The target is RNA polymerase sigma-70 factor, ECF subfamily, from Bacillales.

Target sequence: MCSEEDVRLAQQGHKEAFVRVIKATEGTMYRVAKSILHSEEGVADAIQDTILKSYSSITSLREPRFFKTWIIRILINRCHQMLTSDRRFVPLGDWIESVEEAVSYESVELQDVLNRLKVDHRVIVTLYYLEDIPINDISEMLQIPAGTVKSRLSAARKQLVILLRSEGEGRISYDFH

Starting minibinder sequence: MSRLLKIKKMFGKIFQRDYDEYKEAYLKTLNDPKKSELYKKYYKDALEDLEALKEIIEKSEKQ

This is the structural model for those sequences.
């Protein structure tokens, strides 16, 4: 994982240390941004903006051990800003069609299952199950109470049961709709 | 081969660990008078969903 020493060095202006701490969190940043945003271009933009913001703000991080939680929180905030801006300028009909870029054809891949979850549930599943992040850290990343994290995780599990059961059980249930 | 099977395999390992932890917590709360019925219900609901997920994965492995 990223070392606290590298975070301290980055706070002192050591650019190589900053690159190391970013590389240590890059995979998590990608998966989290992908769980919120609809396009690879948006994901890349959010990560780039997060890196730039974190570079200028890393001296404000009071405890280096919280770097991962801190930078993922910046990323999530940026992703939400991007979604809000896109919605305000795009006609309602275009928003309904935005899912197309996030899915592959007719395949039941992990991303396809995740994309069928509501954003709140998809983010929770990504953080808790795929990134193995503790509930208290997720609470800080999302800026919501730990009880809310637990309730969203419960709801997300119920949705996963529904989605995985229907994908595997047959086409009779699909044909009625 | 089926990508659904690969996805279910990965979730199966994660859900089994989560199931074991929740089962232990639930059993501890059954006899604890300080825990609310809402608290006990949270773990019971989670166990039911995790058990369903395990069954889905078990079925797909046998097919």
């Amino acid at each position: 994982m990223c070392s606290e020493e590298d975070v301290r060095l980055a706070q002192q202006g050591h650019k190589e240390a900053f690159v190391r701490v970013i590389k240590a969190t890059e995979g998590t940043m990608y998966r989290v941004a992908k769980s919120i945003l609809h396009s690879e271009e948006g994901v890349a933009d959010a990560i780039q903006d997060t890196i730039l913001k974190s570079y200028s703000s890393i001296t404000s991080l009071r405890e280096p051990r919280f770097f991962k939680t801190w930078i993922i929180r910046i990323l999530i905030n940026r992703c939400h800003q991007m979604l809000t801006s896109d919605r305000r300028f795009v006609p309602l009909g275009d928003w309904i069609e935005s899912v197309e870029e996030a899915v592959s054809y007719e395949s039941v891949e992990l991303q396809d299952v995740l994309n069928r979850l509501k954003v709140d549930h998809r983010v929770i599943v990504t953080l808790y199950y795929l990134e193995d992040i503790p509930i208290n850290d997720i609470s800080e990343m999302l800026q919501i109470p730990a009880g809310t994290v637990k309730s969203r995780l419960s709801a997300a599990r119920k949705q996963l049961v529904i989605l995985l059961r229907s994908e595997g059980e047959g086409r009779i249930s699909y044909d009625f709709h | 081969m089926s990508r659904l099977l690969k996805i279910k395999k990965m979730f199966g390992k994660i859900f089994q660990r989560d199931y074991d932890e929740y089962k232990e917590a639930y059993l501890k709360t059954l006899n604890d008078p300080k825990k609310s019925e809402l608290y006990k219900k949270y773990y019971k609901d989670a166990l039911e969903d995790l058990e369903a997920l395990k069954e889905i994965i078990e079925k797909s492995e046998k097919q």

All structures and binding effects described here are computed, and none is measured.

In round 1, with A52G introduced into the binder's second helix, predicted affinity for the target falls. Neither version has a reliable binding pose, so contacts cannot explain the drop, although glycine generally destabilizes helices. The starting design remains the parent sequence, the best so far and the base for further edits.

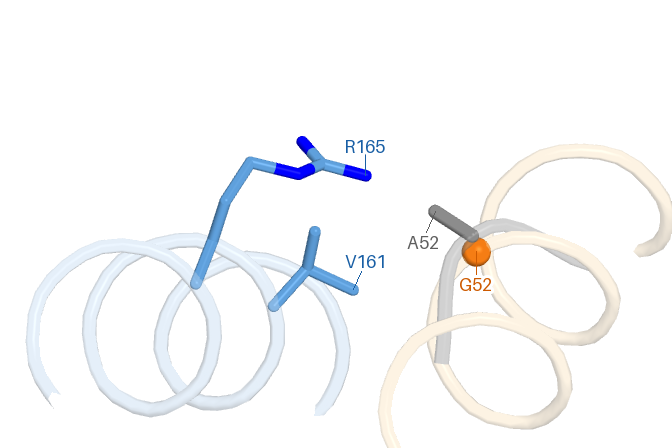
Binder edit A52G, with the old side chain in gray, the new residue in orange, and target V161 and R165 in blue. Here and below, any dashes link polar atoms that lie close in one sampled model; some don't hold up in repeat predictions, and the text doesn't count them.

Round 2 combines L4I, K8W and L50D, a predicted regression from the parent sequence. The binder still has no well-defined placement. Trading a hydrophobic leucine for a charged aspartate could be costly, as could adding a bulky tryptophan, but the effects cannot be separated. The edits are dropped.

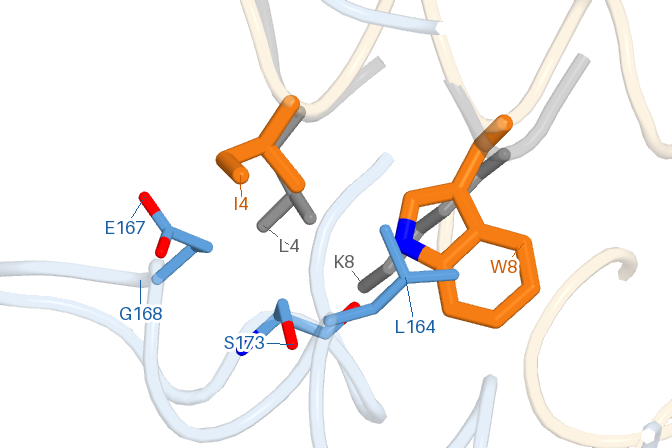
Binder edits L4I and K8W with target L164, E167, G168 and S173, the old binder overlaid on the new pose.

Round 3 tests F15W, and computed affinity roughly matches that of the parent sequence. A larger aromatic ring in the binder's first helix leaves the pose unresolved, with no contacts to compare. The binder keeps F15.

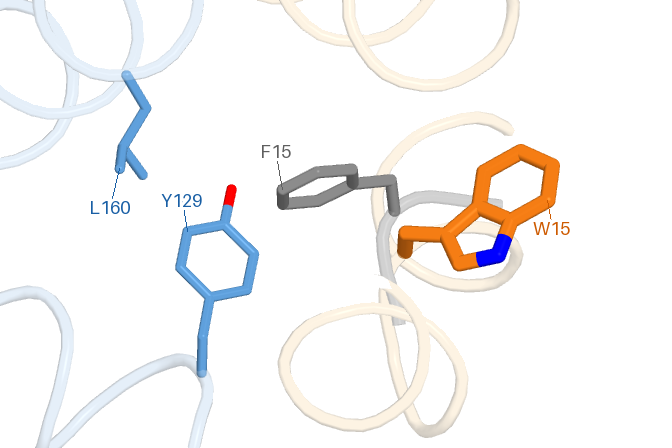
Binder edit F15W with target Y129 and L160.

Applied together in round 4, R3E, K8R, A52K and K54R are predicted to be about neutral for binding. They alter charged side chains or add charge across both helices without giving the binder a dependable position on the target. The parent sequence is unchanged.

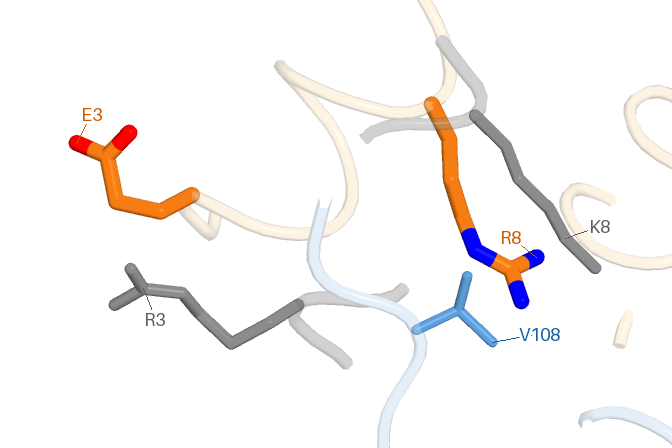
Binder edits R3E and K8R with target V108, the old binder overlaid on the new pose.

For L50F, in round 5, the predicted outcome is a large gain of affinity. A well-defined pose appears, with binder F50 resting against target R157. An aromatic ring can lie along an arginine's aliphatic stem or flat charged end, and it may also improve packing between the binder's helices. Either mechanism is an inference, but the gain belongs to this single edit, which enters the parent sequence.

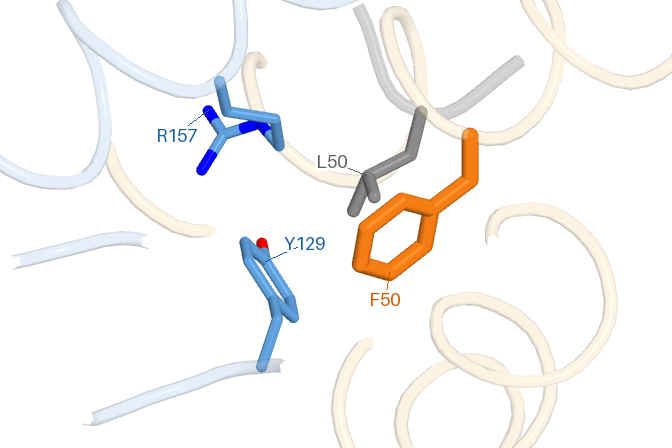
Binder edit L50F with target Y129 and R157.

Round 6 brings I7E, F11L, D18E and D45S: modelled binding deteriorates sharply. In the parent sequence, binder I7 lies against target V108, E109, L110 and V113, and binder F11 against target L110, L130 and L160. Binder D18 hydrogen-bonds to target Y128, while binder D45 grazes target R157 and K158. The variant has no reliable pose and is discarded. Placing glutamate among hydrophobic residues and beside another acid is a plausible cause, though not an isolated one.

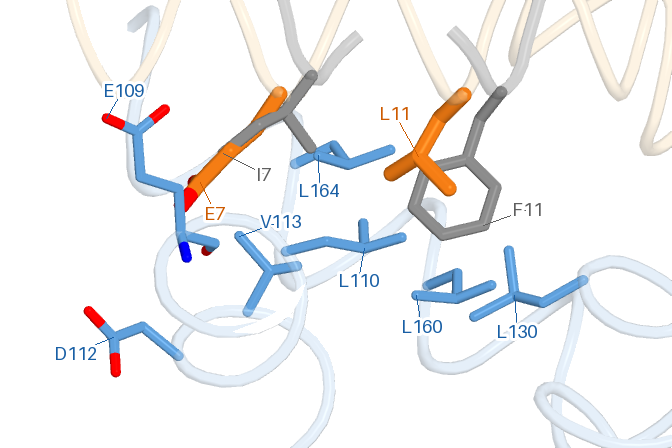
Binder edits F11L and I7E with target E109, L110, V113, L130 and L160.

With D18S, Y42K, A46P and K59P introduced in round 7, predicted affinity falls steeply. Beforehand, binder D18 bonds to target Y128, binder Y42 leans on target K150, binder A46 brushes target R157, and binder K59 forms a salt bridge with target E169. Afterwards, the placement is uncertain. The prolines probably disrupt the second helix, and the new lysine may repel target K150. None of the edits is kept.

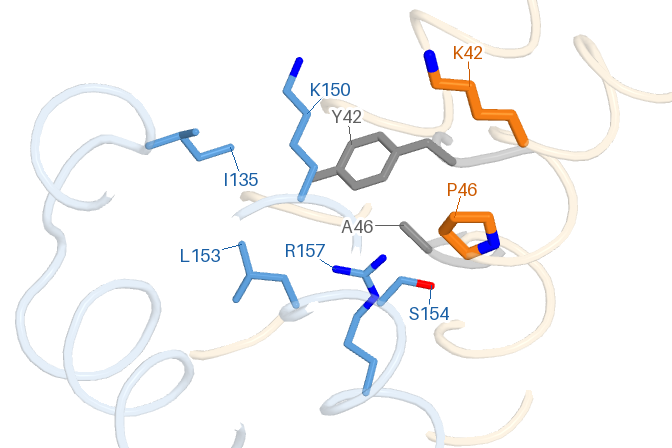
Binder edits Y42K and A46P with target I135, K150, L153, S154 and R157.

Round 8 tests I56R alone, a large predicted regression from the parent sequence. Binder I56 sits against target L164 and R165, and the arginine variant loses its defined pose. The likely reason is that a positive charge suits neither a hydrophobic leucine nor another arginine as a neighbor. Isoleucine stays.

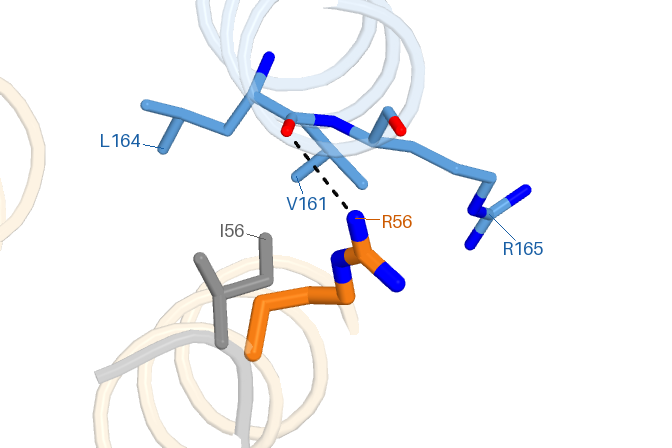
Binder edit I56R with target V161, L164 and R165.

The round 9 variant carries K8R, A52K and K62A, and its computed affinity is about level with the parent sequence. Binder R8 keeps the lysine's contact with target L164 and adds a hydrogen bond to that residue's backbone, while binder F11 also reaches this leucine. Binder position 52 still only skims target V161 and R165, and position 62 remains without a steady partner. The added contacts bring no clear advantage, and the edits are not adopted.

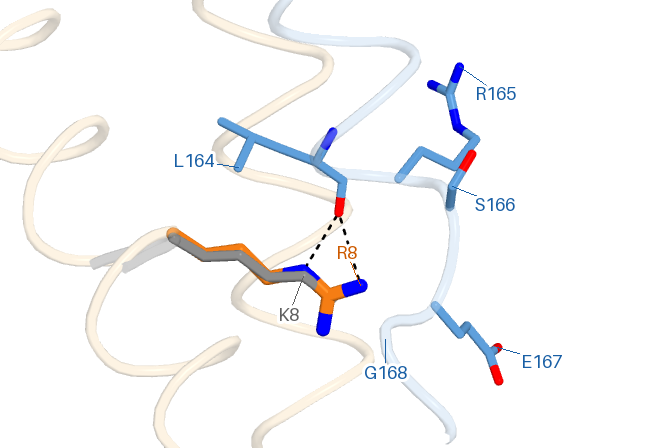
Binder edit K8R with target L164, R165, S166, E167 and G168.

Applied in round 10, K8R, I14K and A52K are predicted to be strongly detrimental to binding. Binder I14 lies against target Y129 in the parent sequence, whereas the variant cannot be placed reliably. Because the other two edits are tolerated in round 9, I14K appears unfavorable in this particular combination, but no new contacts are available to show why. The set is dropped.

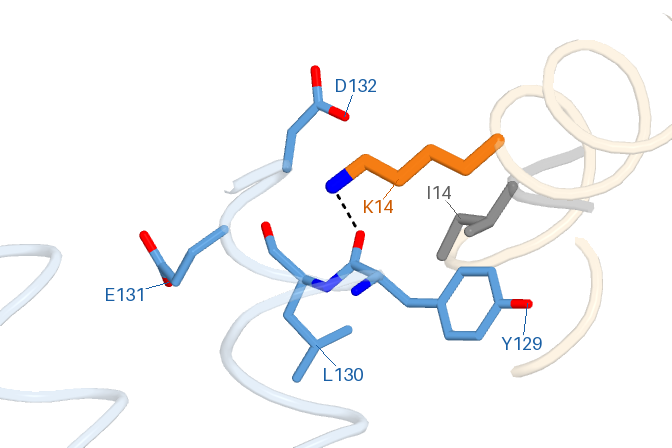
Binder edit I14K with target Y129, L130, E131 and D132.

For K8R, A52K, K54R and E55A, in round 11, the predicted outcome is a large loss of affinity. Neither K54 nor E55 of the binder touches the target steadily, so the contacts do not explain why the pose becomes uncertain. A shift in the binder's own charge balance is one possibility. The parent sequence stands.

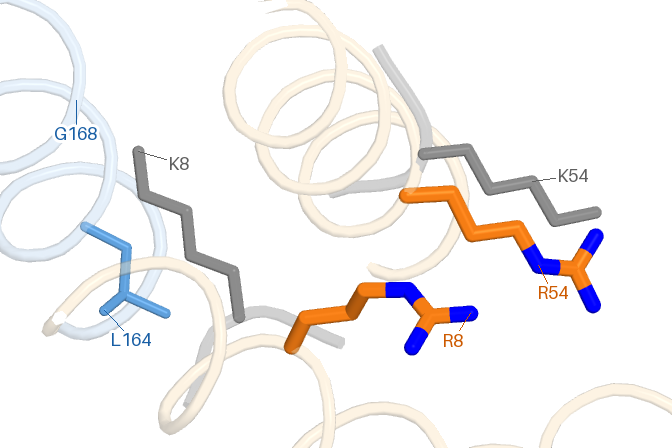
Binder edits K8R and K54R with target L164 and G168.

Round 12 introduces K8R, I14F, F50L and A52K: modelled binding deteriorates greatly. The edits replace binder I14, which contacts target Y129, and binder F50, which contacts target R157, and no dependable pose remains. Reversing the round 5 edit is a natural explanation, although the larger ring at position 14 may contribute. The variant is set aside.

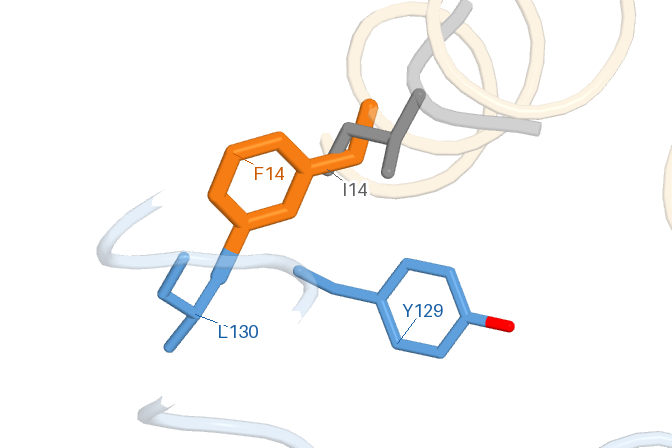
Binder edit I14F with target Y129 and L130.

With F11I, F15Y, F50Y and A52L introduced in round 13, predicted affinity falls far below that of the parent sequence. The binder shifts on the target. Its residue 11 leaves target L110, L130 and L160 for L164. Its residue 15 leaves target Y129, lies against R157 and V161, and hydrogen-bonds to the R157 backbone. Binder Y50 has no steady contact, while binder L52 settles against target V161.

Elsewhere, binder D18 gains a hydrogen bond to target Y129 and a salt bridge to R157, and binder Y22 loses its bond to target Y128. The new polar contacts apparently fail to compensate for the disturbed hydrophobic packing, and the edits are rejected.

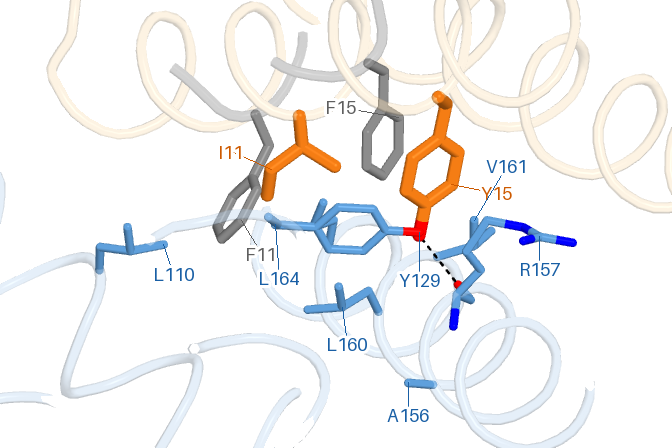
Binder edits F11I and F15Y with target L110, Y129, R157, L160, V161 and L164.

Round 14 combines L5M, K8R and K13E, a predicted improvement on the parent sequence. Binder R8 again adds a backbone hydrogen bond to its contact with target L164, and binder F11 and L53 now meet that leucine too. Binder positions 5 and 13 have no steady target contact before or after. Since the same hydrogen bond accompanies a neutral result in round 9, K8R cannot take sole credit, and the other edits may help indirectly. All three join the parent sequence.

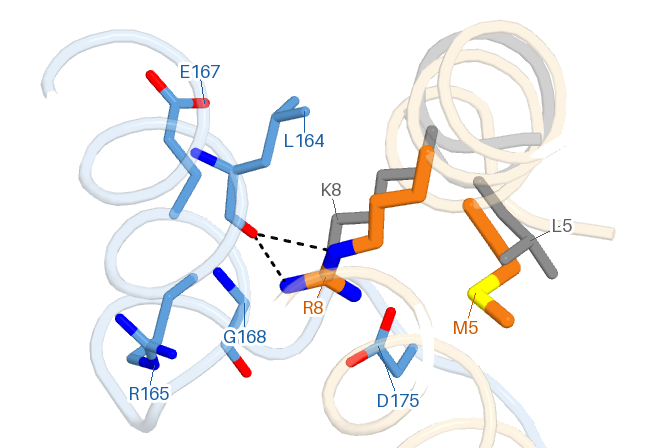
Binder edits K8R and L5M with target L164, R165, E167, G168 and D175.

The round 15 variant carries M10E, F11Y, D18E and Q63I, and its computed affinity is much lower. In the parent sequence, binder M10 touches target L110, and binder F11 nestles among target L110, V125, L130, L160 and L164. Binder D18 only grazes target Y128 and Y129, and binder Q63 has no steady partner. The variant lacks a defined pose, plausibly because a charge and a hydroxyl are costly to bury in this hydrophobic patch. It is discarded.

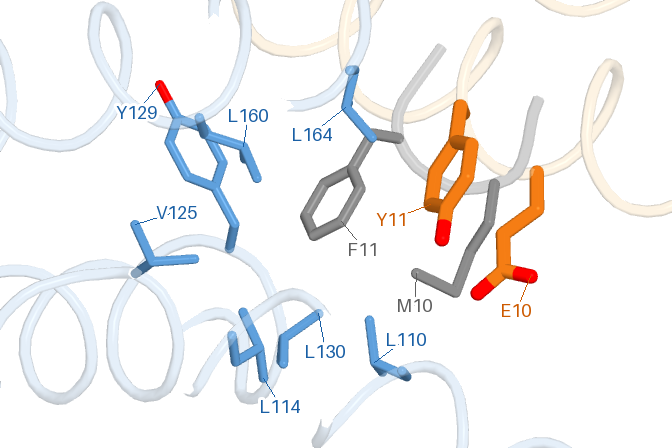
Binder edits F11Y and M10E with target L110, V125, L130, L160 and L164, the variant overlaid on the earlier pose.

Applied in round 16, S2D, D18S and Y22R are predicted to be highly detrimental to binding. Binder S2 has no regular target contact, but binder Y22 hydrogen-bonds to target Y128, and binder D18 lightly touches target Y128 and Y129. With the edits, the placement becomes unreliable. Altering both residues that face these tyrosines may be responsible, and the parent sequence is retained.

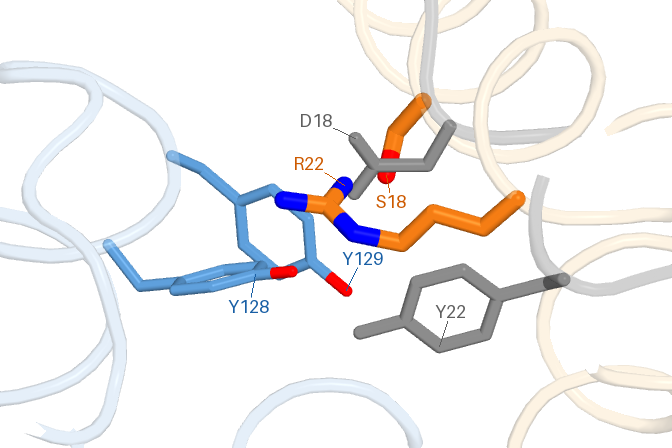
Binder edits Y22R and D18S with target Y128 and Y129, the variant overlaid on the earlier pose.

For R3E, D18E and Y39R, in round 17, the predicted outcome is a severe loss of affinity. Binder R3 originally rests against target E109, and binder Y39 brushes target K150, so both replacements could bring like charges together. D18E lengthens the acid beside target Y128 and Y129. The variant offers no reliable pose to distinguish these effects and is not carried forward.

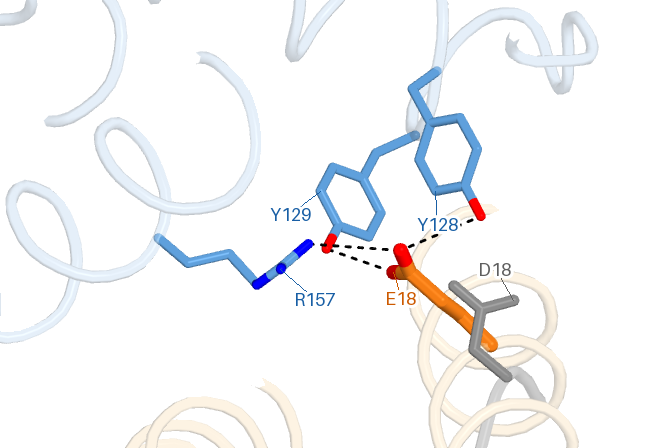
Binder edit D18E with target Y128, Y129 and R157.

Round 18 brings R3K, F11Y and R17L: modelled binding deteriorates sharply. R3K preserves the positive charge near target E109, and R17L replaces a residue in slight contact with target Y129. F11Y again directs a hydroxyl toward the target's hydrophobic cluster, and again the pose is undefined. This makes it a reasonable suspect, although it is not tested alone. The edits are dropped.

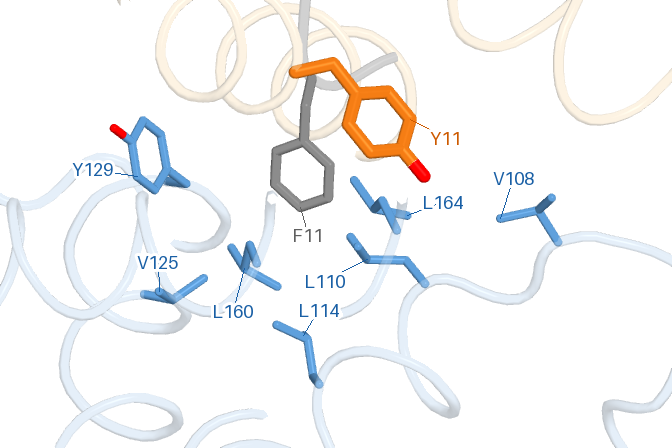
Binder edit F11Y with target L110, L114, V125, Y129, L160 and L164.

With G12A, I14K, A52K and I56W introduced in round 19, predicted affinity rises above that of the parent sequence. Where binder I56 contacts target R165, W56 spreads across target V161, R165, S166 and E169 and hydrogen-bonds to the V161 backbone. Binder K14 keeps the contact with target Y129, bonds to its backbone and forms a salt bridge with target D132. Binder K52 sits more firmly against target V161. Binder A12 has no steady contact but may stabilize the first helix.

Elsewhere, binder I7, F11 and F15 gain contacts with target L164, Y129 and L160, respectively. Binder F11 and F50 part from target L130 and R157, respectively, and binder Y22 loses its bond to target Y128. I14K and A52K also appear in the unfavorable round 10 variant, so their value seems to depend on the surrounding sequence. No single edit can be credited, and all four are kept.

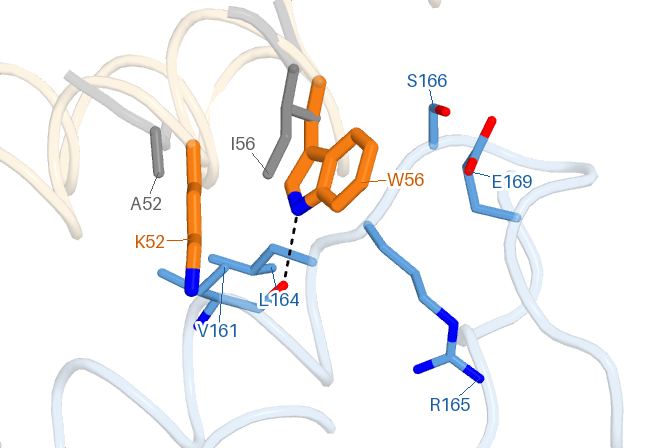
Binder edits I56W and A52K with target V161, L164, R165, S166 and E169.

The round 19 design is the best overall, with a confidently modelled interface and far better predicted binding than the start. It carries L5M, K8R, G12A, K13E, I14K, L50F, A52K and I56W.

Final sequence: MSRLMKIRKMFAEKFQRDYDEYKEAYLKTLNDPKKSELYKKYYKDALEDFEKLKEWIEKSEKQ

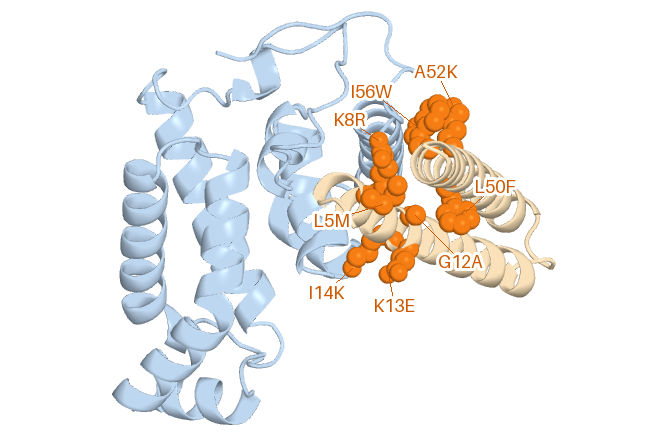
The final complex, with the target in pale blue, the binder in pale orange, and side chains that differ from the start as orange spheres.

The predictions favor a hydrophobic center in which binder I7, M10, F11, F15 and L53 cover target L110, V125, Y129, L130, L160 and L164, with binder L4 extending to target V103 and V108. Phenylalanine is preferred at binder position 11, where every alternative tried belongs to a much poorer variant. Phenylalanine at position 50 gives the only gain traced to a single edit, and its lack of a steady target contact in the final model suggests a supporting structural role. Position 56 suits a large, mostly nonpolar side chain, with tryptophan also offering a hydrogen bond.

Around this center, the models favor complementary charges. Binder aspartates at 18, 45 and 49 face target R157, with the first also bonding to target Y128 and Y129 and the others reaching target K158. Basic binder residues meet target acids: R3 pairs with E109, K14 and R17 with D132, and K59 with E169. Binder R8 bonds to the target backbone at L164 and R165, while binder Y22 and Y42 lie against target K150.

The predictions argue against arginine at binder position 56 and, with no pose to explain it, glycine at 52. Less directly, because the evidence comes from combined edits, they disfavor acids at 7 and 10, tyrosine at 11, replacement of D18, prolines in the second helix, and like charges opposite target E109 or K150.